Engineer: The target is an RloB-like protein from Mobiluncus: MARRHSRSARPTFLIVTNGEVTERQYFEHFRRSVPSLRIKTIKGASPKQVVEAANKFSREAKREGAQYTKVWVVFDQDNFGKEIKDLRQSRQSCVLITSIPCFEVWLIWHFEDMGGAPETKQVQDRWEKVIGKYLAVNSKRAQTAKARKQIPGDFPYDKWSEAHQRYQRLNGEEISAPIGDILMELRNV

The starting minibinder is: SLSYLLYSDDDDTYYVATFPDPDARAVLRFARRNRLSIVAVISDDPELRARAEALLRRALRRR

Predicted complex (target, then binder):
Amino acid sequence: MARRHSRSARPTFLIVTNGEVTERQYFEHFRRSVPSLRIKTIKGASPKQVVEAANKFSREAKREGAQYTKVWVVFDQDNFGKEIKDLRQSRQSCVLITSIPCFEVWLIWHFEDMGGAPETKQVQDRWEKVIGKYLAVNSKRAQTAKARKQIPGDFPYDKWSEAHQRYQRLNGEEISAPIGDILMELRNV
Amino acid sequence: SLSYLLYSDDDDTYYVATFPDPDARAVLRFARRNRLSIVAVISDDPELRARAEALLRRALRRR
């Protein structure tokens, strides 16, 4: 048969971030190998407002004949635990991906274990130490001061499968970063 | 209160801005001042959302 059977539309994915530059920067790396991936960043929004915006983006894409196969909304729990819990209990068309306490847990898990119940500042301070140490050993550019607050260009993105293994082992109520669930799905595109 | 989804071409980022009332003139002034475009109205109240959307559409047509 010269024609194939009827197929699903090409998968198109949306990641909506509610965070700082590092979340956007991290996912932008994977867009190079997944051209059907769209990333939208929202600032100044509660988790509920981010979900409402994501739903609006999804409805708009559907109206234009370009419905997303999956929509992820990525945010830090911070002090929004109750609101996030309420959102999870309501029916949502998007998938909620919550980092506890913050996204840098996922970045740290590319390098080392981190468990327990850290506060946001503890995680961010630990991340600065981890990335500073990595740059000192592996970068041709000398670091003269503190580690950058952005993801460096030579960050080992390819170690995300190791980070996902750490997530599976260390994840709990007080520390979590299920970012690998997204990447597992994007790998199969 | 009422929120708007705004977009900045300068940094390819969306922003949420909250206003006490559905005042299309106030949000248009805010957007112009900050180099933002208005994308959507965000509200849990469908009637308030519809009113705010209608006011915004009317204000944009009169330009």
């Amino acid at each position: 048969m010269a024609r194939r059977h009827s197929r699903s539309a090409r998968p198109t994915f949306l990641i909506v971030t509610n965070g700082e530059v590092t979340e956007r920067q991290y996912f932008e790396h994977f867009r190079r190998s997944v051209p059907s991936l769209r990333i939208k960043t929202i600032k100044g929004a509660s988790p509920k407002q981010v979900v409402e915006a994501a739903n609006k983006f999804s409805r708009e894409a559907k109206r234009e004949g370009a419905q997303y196969t999956k929509v992820w909304v990525v945010f830090d729990q911070d002090n929004f635990g109750k609101e996030i819990k309420d959102l999870r209990q309501s029916r949502q068309s998007c998938v909620l991906i919550t980092s506890i306490p913050c996204f840098e847990v996922w970045l740290i898990w590319h390098f080392e274990d981190m468990g327990g119940a850290p506060e946001t500042k503890q995680v961010q301070d630990r991340w600065e130490k981890v990335i500073g140490k990595y740059l000192a050993v592996n970068s041709k550019r000398a670091q003269t001061a503190k580690a950058r607050k952005q993801i460096p260009g030579d960050f080992p993105y390819d170690k995300w499968s190791e980070a996902h293994q750490r997530y599976q082992r260390l994840n709990g109520e007080e520390i979590s970063a299920p970012i690998g669930d997204i990447l597992m799905e994007l790998r199969n595109v | 209160s009422l929120s708007y989804l705004l977009y900045s071409d300068d940094d390819d980022t969306y922003y949420v801005a909250t206003f006490p009332d559905p005042d299309a003139r106030a949000v248009l002034r805010f957007a112009r001042r900050n180099r933002l475009s208005i994308v959507a109205v965000i509200s849990d109240d469908p009637e308030l959302r519809a009113r705010a959307e209608a006011l915004l559409r009317r204000a944009l047509r009169r330009r």

Analyst: All structures and binding effects here are computed, not measured.

Engineer: Is predicted binding gained or reduced with binder substitutions A40→G and I42→L?

Analyst: Gained, so both are carried forward. Loop residue L42 keeps isoleucine's contact with target E52 and adds A53, while G40, in the third strand, largely withdraws from target K56. The pair may fit that helix more closely.

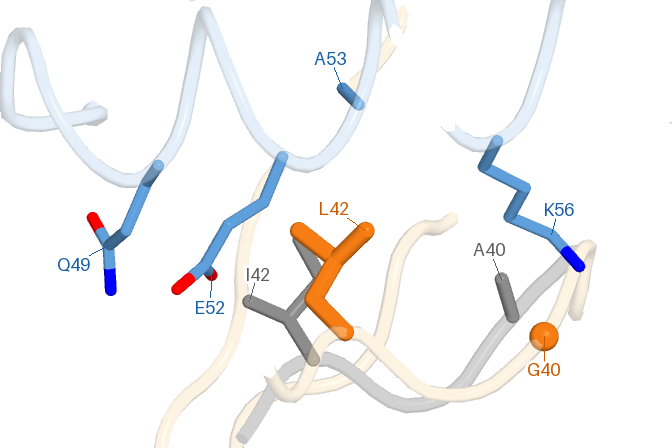
I42→L and A40→G near target E52, A53 and K56, with old side chains gray, new ones orange and target residues blue. Here and below, any dashes link polar atoms that lie close in one sampled model; only those that persist from model to model count as bonds in the text.

Engineer: Should D12→E with T13→W keep, gain or lose binding?

Analyst: It likely loses binding against the best design so far. In the second strand, E12 preserves the salt bridge to target R24, and W13 extends beyond target T41 and K43 to G19, E20 and V21. The contacts don't explain the loss.

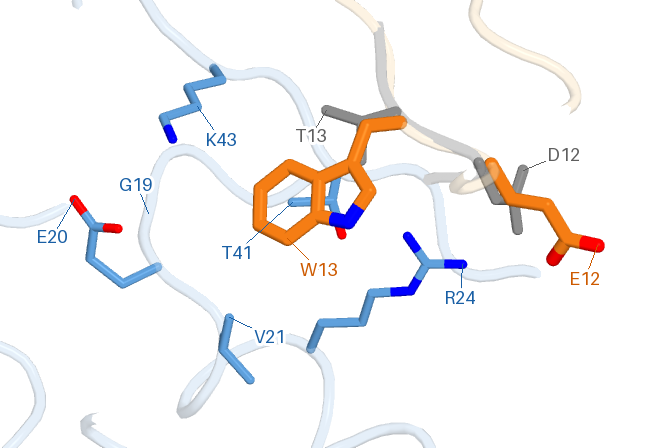
T13→W and D12→E near target V21, R24, T41 and K43.

Engineer: Is the Y14→V, G40→W, L42→K mutant modelled as tighter or looser?

Analyst: Far looser, with no reliable placement on the target. Y14, in the second strand, lay against target K40, T41, I42 and F57. Valine probably cannot fill that space, though the other substitutions may contribute.

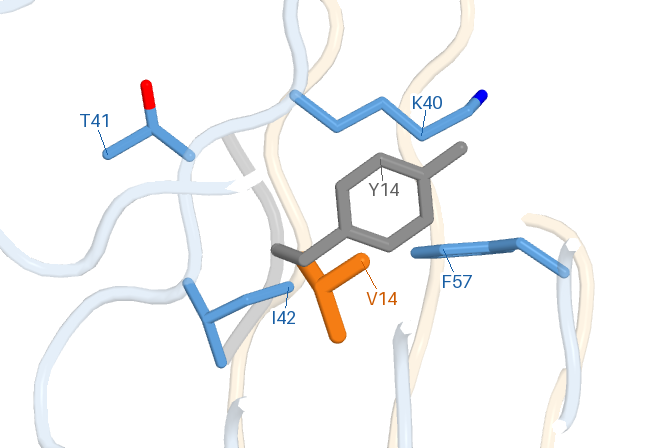
Y14→V beside target K40, T41, I42 and F57.

Engineer: Do Y14→W, L42→W and R49→K strengthen or weaken the predicted complex?

Analyst: They weaken it. W14 keeps the backbone pairing but lacks tyrosine's hydrogen bond to target K40, and K49 leaves target R59. W42 adds target Q49, while binder L5 shifts from target A53 and F57 to K56, suggesting that the larger rings disturb the fit.

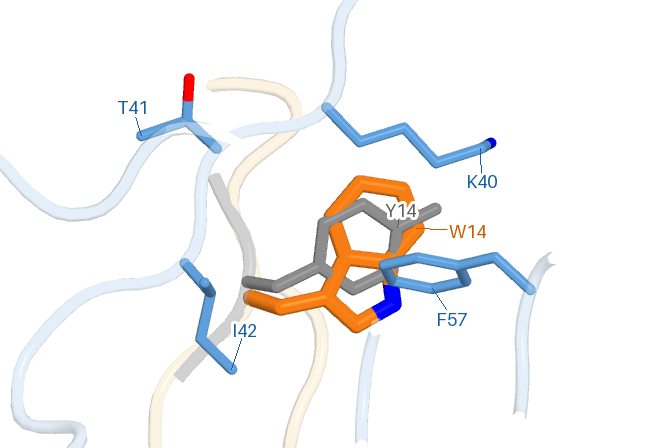
Y14→W beside target K40, T41, I42 and F57.

Engineer: Is expected binding lower or higher after L5→D, T13→E and V16→I?

Analyst: Much lower, and the binding arrangement is uncertain. In the first strand, L5 covered target A53 and F57, a nonpolar patch where a charge would plausibly be costly. The effects of changing T13, by target T41, and V16, by A45, cannot be separated from that.

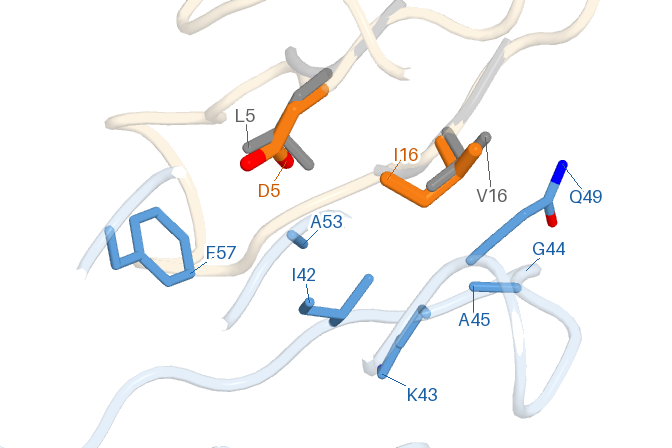
V16→I and L5→D near target A45, A53 and F57, overlaid on the earlier design's pose.

Engineer: What are V16→D and G40→R likely to do to binding?

Analyst: Greatly diminish it; no dependable complex emerges. Aspartate puts a charge where valine met target A45, and arginine brings bulk and positive charge near target K56. Either could be responsible.

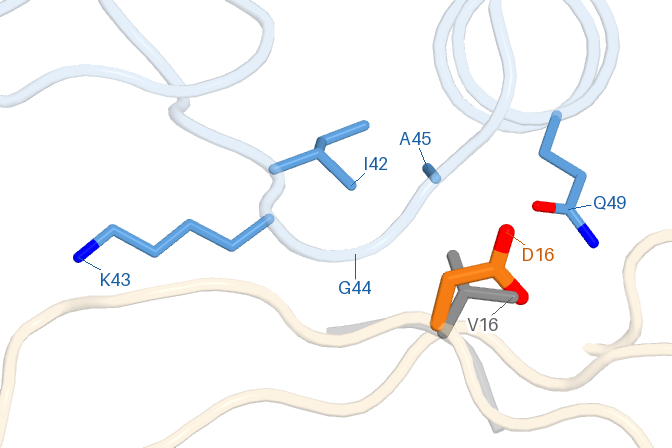
V16→D near target K43, G44 and A45, overlaid on the earlier design's pose.

Engineer: Is computed binding gained or reduced with S3→Y, Y14→V and R49→D?

Analyst: Sharply reduced, without a trustworthy docking position. The mutant replaces the serine that hydrogen-bonded to target Q49 and again removes the ring at 14. Aspartate in the binder's second helix might suit target R59, but no benefit is apparent.

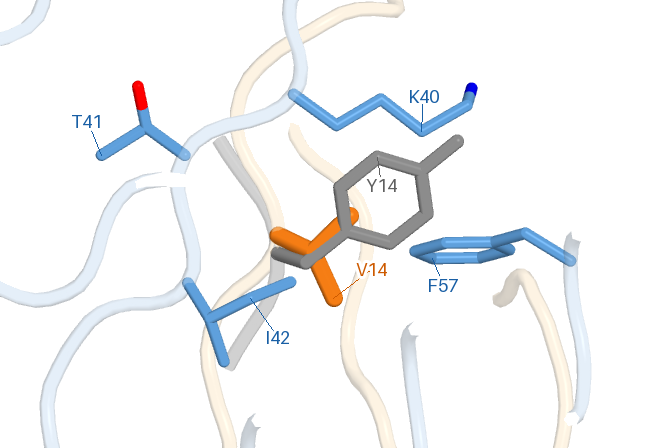
Y14→V beside target K40, T41, I42 and F57.

Engineer: Should T18→S with D44→E keep, gain or lose binding?

Analyst: It likely keeps about the same binding, so the best design so far stands. Like threonine, S18 only grazes target Q49. Loop residue E44 loses the salt bridge to target K48 but rests against E52, and binder L42 reaches target K56, perhaps compensating.

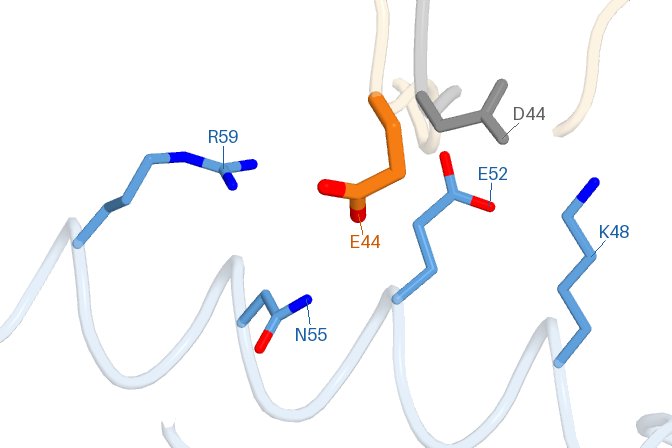
D44→E among target K48, E52, N55 and R59.

Engineer: Is the S3→Q, G40→L, D44→N mutant predicted to be tighter or looser?

Analyst: Much looser. Q3 still hydrogen-bonds to target Q49, but neutral N44 gives up the salt bridge to target K48. L40 now presses on target K56, possibly holding the sheet away from the helix.

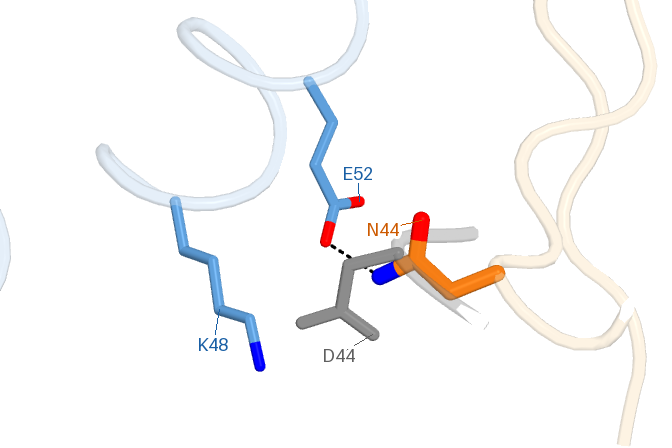
D44→N near target K48 and E52.

Engineer: Do L5→F, G40→R and L42→T strengthen or weaken the modelled complex?

Analyst: They weaken it greatly. F5 keeps target A53 but loses F57, T42 slips off the helix, and R40 meets target K56. Binder Y14 also loses its hold on target K40, so the disruption seems to spread.

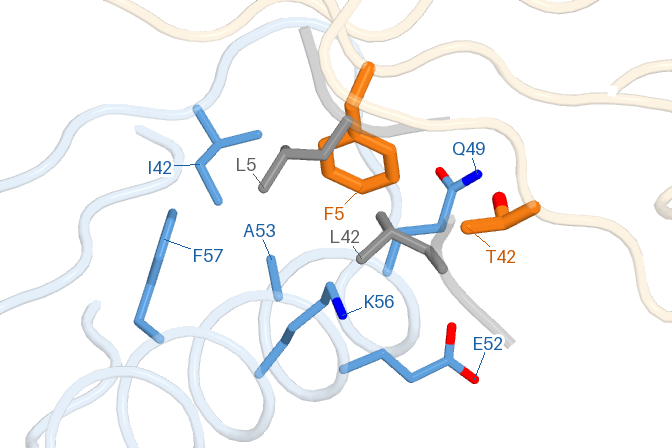
L5→F and L42→T near target E52, A53, K56 and F57.

Engineer: Is predicted binding lower or higher after Y14→S and E53→Q?

Analyst: Far lower. S14 retains the backbone hydrogen bonds to target T41 and K43 but none of tyrosine's side-chain contacts. Binder position 53 only skims target K56 either way, so the missing ring is the likelier cause.

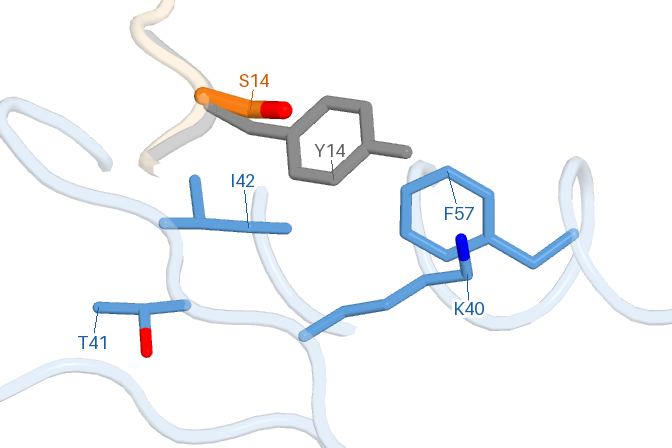
Y14→S beside target K40, T41, I42 and F57.

Engineer: What are S3→G and Y14→R likely to do to binding?

Analyst: Diminish it. G3 loses the hydrogen bond to target Q49. R14 still lies along target I42 and F57, which may explain why it fares better than serine, but it trades the hydrogen bond to target K40 for a nearby like charge.

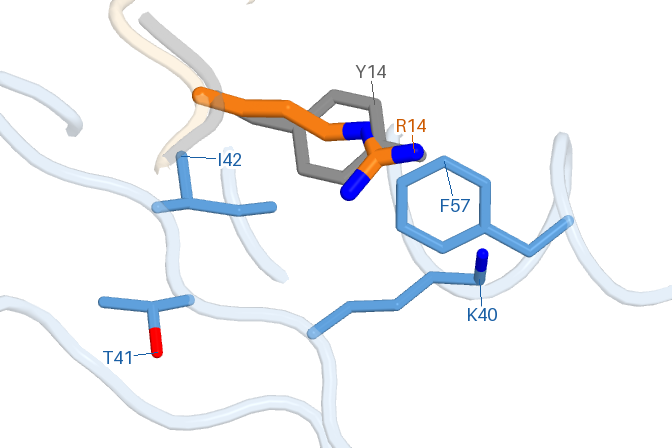
Y14→R beside target K40, T41, I42 and F57.

Engineer: Is expected binding gained or reduced with V16→D and D44→F?

Analyst: Heavily reduced, and the binder has no convincing placement. A charge again replaces the valine facing target A45, while phenylalanine cannot form a salt bridge with target K48. Both may matter.

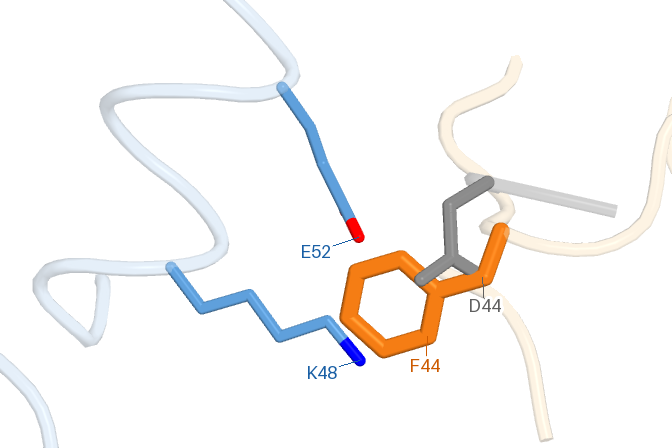
D44→F near target K48 and E52, overlaid on the earlier design's pose.

Engineer: Should V16→Y with V39→W keep, gain or lose binding?

Analyst: It likely loses binding. Y16 hydrogen-bonds to target E52, and W39, in the third strand, spreads over target K56, F57 and E60. However, binder S3 loses its bond to target Q49 and L42 leaves target A53, so the added bulk may displace existing contacts.

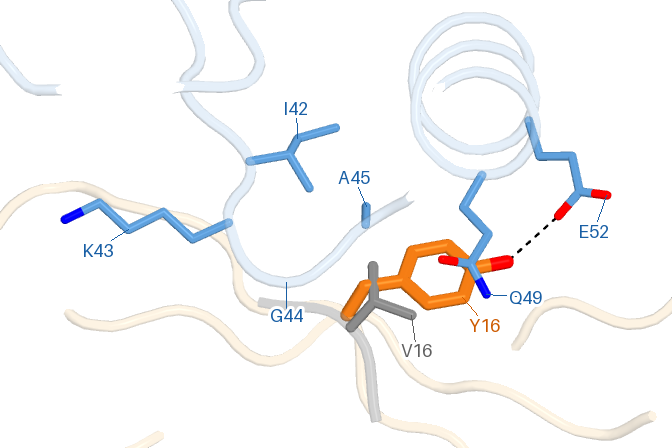
V16→Y near target K43, A45, Q49 and E52.

Engineer: Is the L6→F, L42→N, L60→R mutant computed to be tighter or looser?

Analyst: Tighter, making it the best design so far, with all three carried forward. N42 stays against target E52 and A53 and adds hydrogen bonds to the backbone of Q49 and A53. Binder V16 gains target Q49 and V39 settles against K56, though D44 loses its salt bridge to K48. Neither F6 nor R60 has a lasting target contact, so asparagine is the plausible contributor, but its effect isn't isolated.

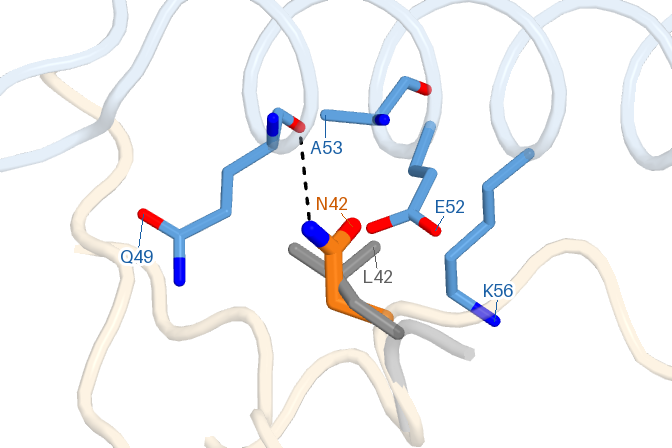
L42→N near target Q49, E52, A53 and K56.

Engineer: Do D11→Y, T13→L and D44→L strengthen or weaken that predicted complex?

Analyst: They weaken it severely. Y11 stays clear of the target, and L13 keeps threonine's contacts. In the best design so far, D44 hydrogen-bonds to target N55 and forms a salt bridge with R59. Leucine can do neither, which probably accounts for much of the loss.

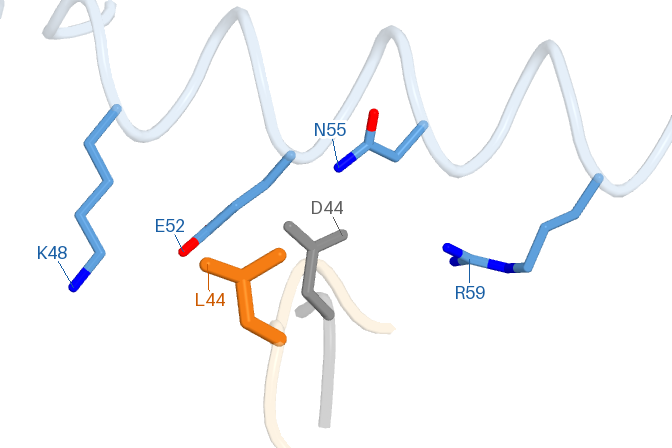
D44→L among target K48, E52, N55 and R59.

Engineer: Is modelled binding lower or higher after T13→Y, N42→H and D44→V?

Analyst: Much lower. Y13 still touches target T41 and K43. H42 hydrogen-bonds to target E52 but gives up asparagine's backbone bonds, and V44 loses target N55 and R59. The loop appears to lose its polar anchors.

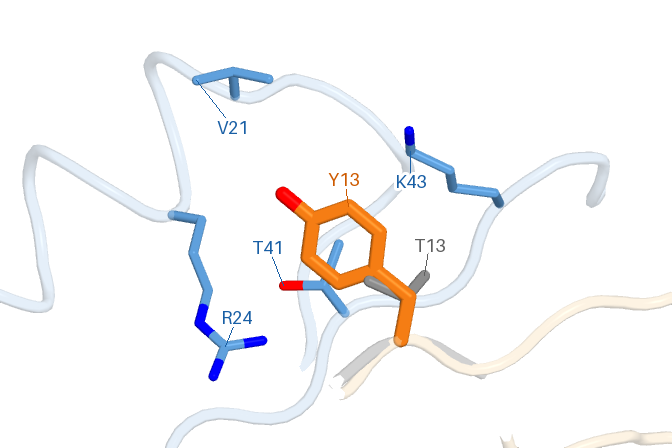
T13→Y near target V21, R24, T41 and K43.

Engineer: Which design is best overall?

Analyst: The one carrying L6→F, A40→G, I42→N and L60→R, predicted to bind far better than the start, with a confidently modelled interface: SLSYLFYSDDDDTYYVATFPDPDARAVLRFARRNRLSIVGVNSDDPELRARAEALLRRARRRR

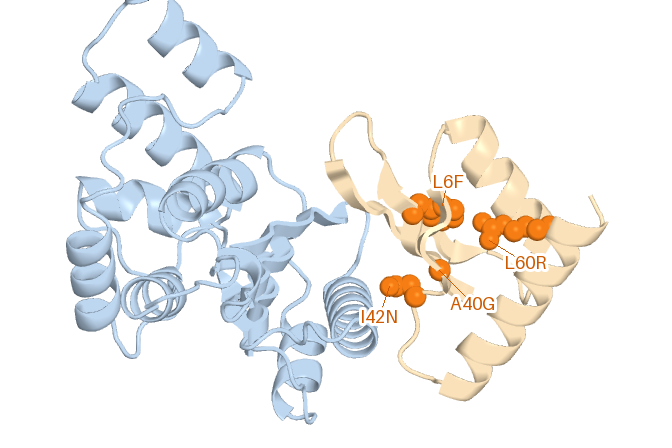
The whole final complex, with the target pale blue, the binder pale orange and side chains that differ from the start as orange spheres.

Engineer: What does this target want from a binder?

Analyst: The predictions favor a strand paired with target T41 and K43, with tyrosine at binder position 14 covering target I42 and F57 and hydrogen-bonding to K40. Around it, they favor D12 for target R24, threonine at 13, serine at 3 for target Q49, and modest nonpolar side chains, L5 and V16, for target A53, F57 and A45. Along the target helix, they prefer glycine at binder position 40, asparagine at 42 to reach the backbone, and an acidic residue at 44.

They disfavor small side chains at 14, aspartate at 5 or 16, bulk at 13 or 40, and neutral residues at 44. Every mutant combines substitutions, so these preferences remain inferences.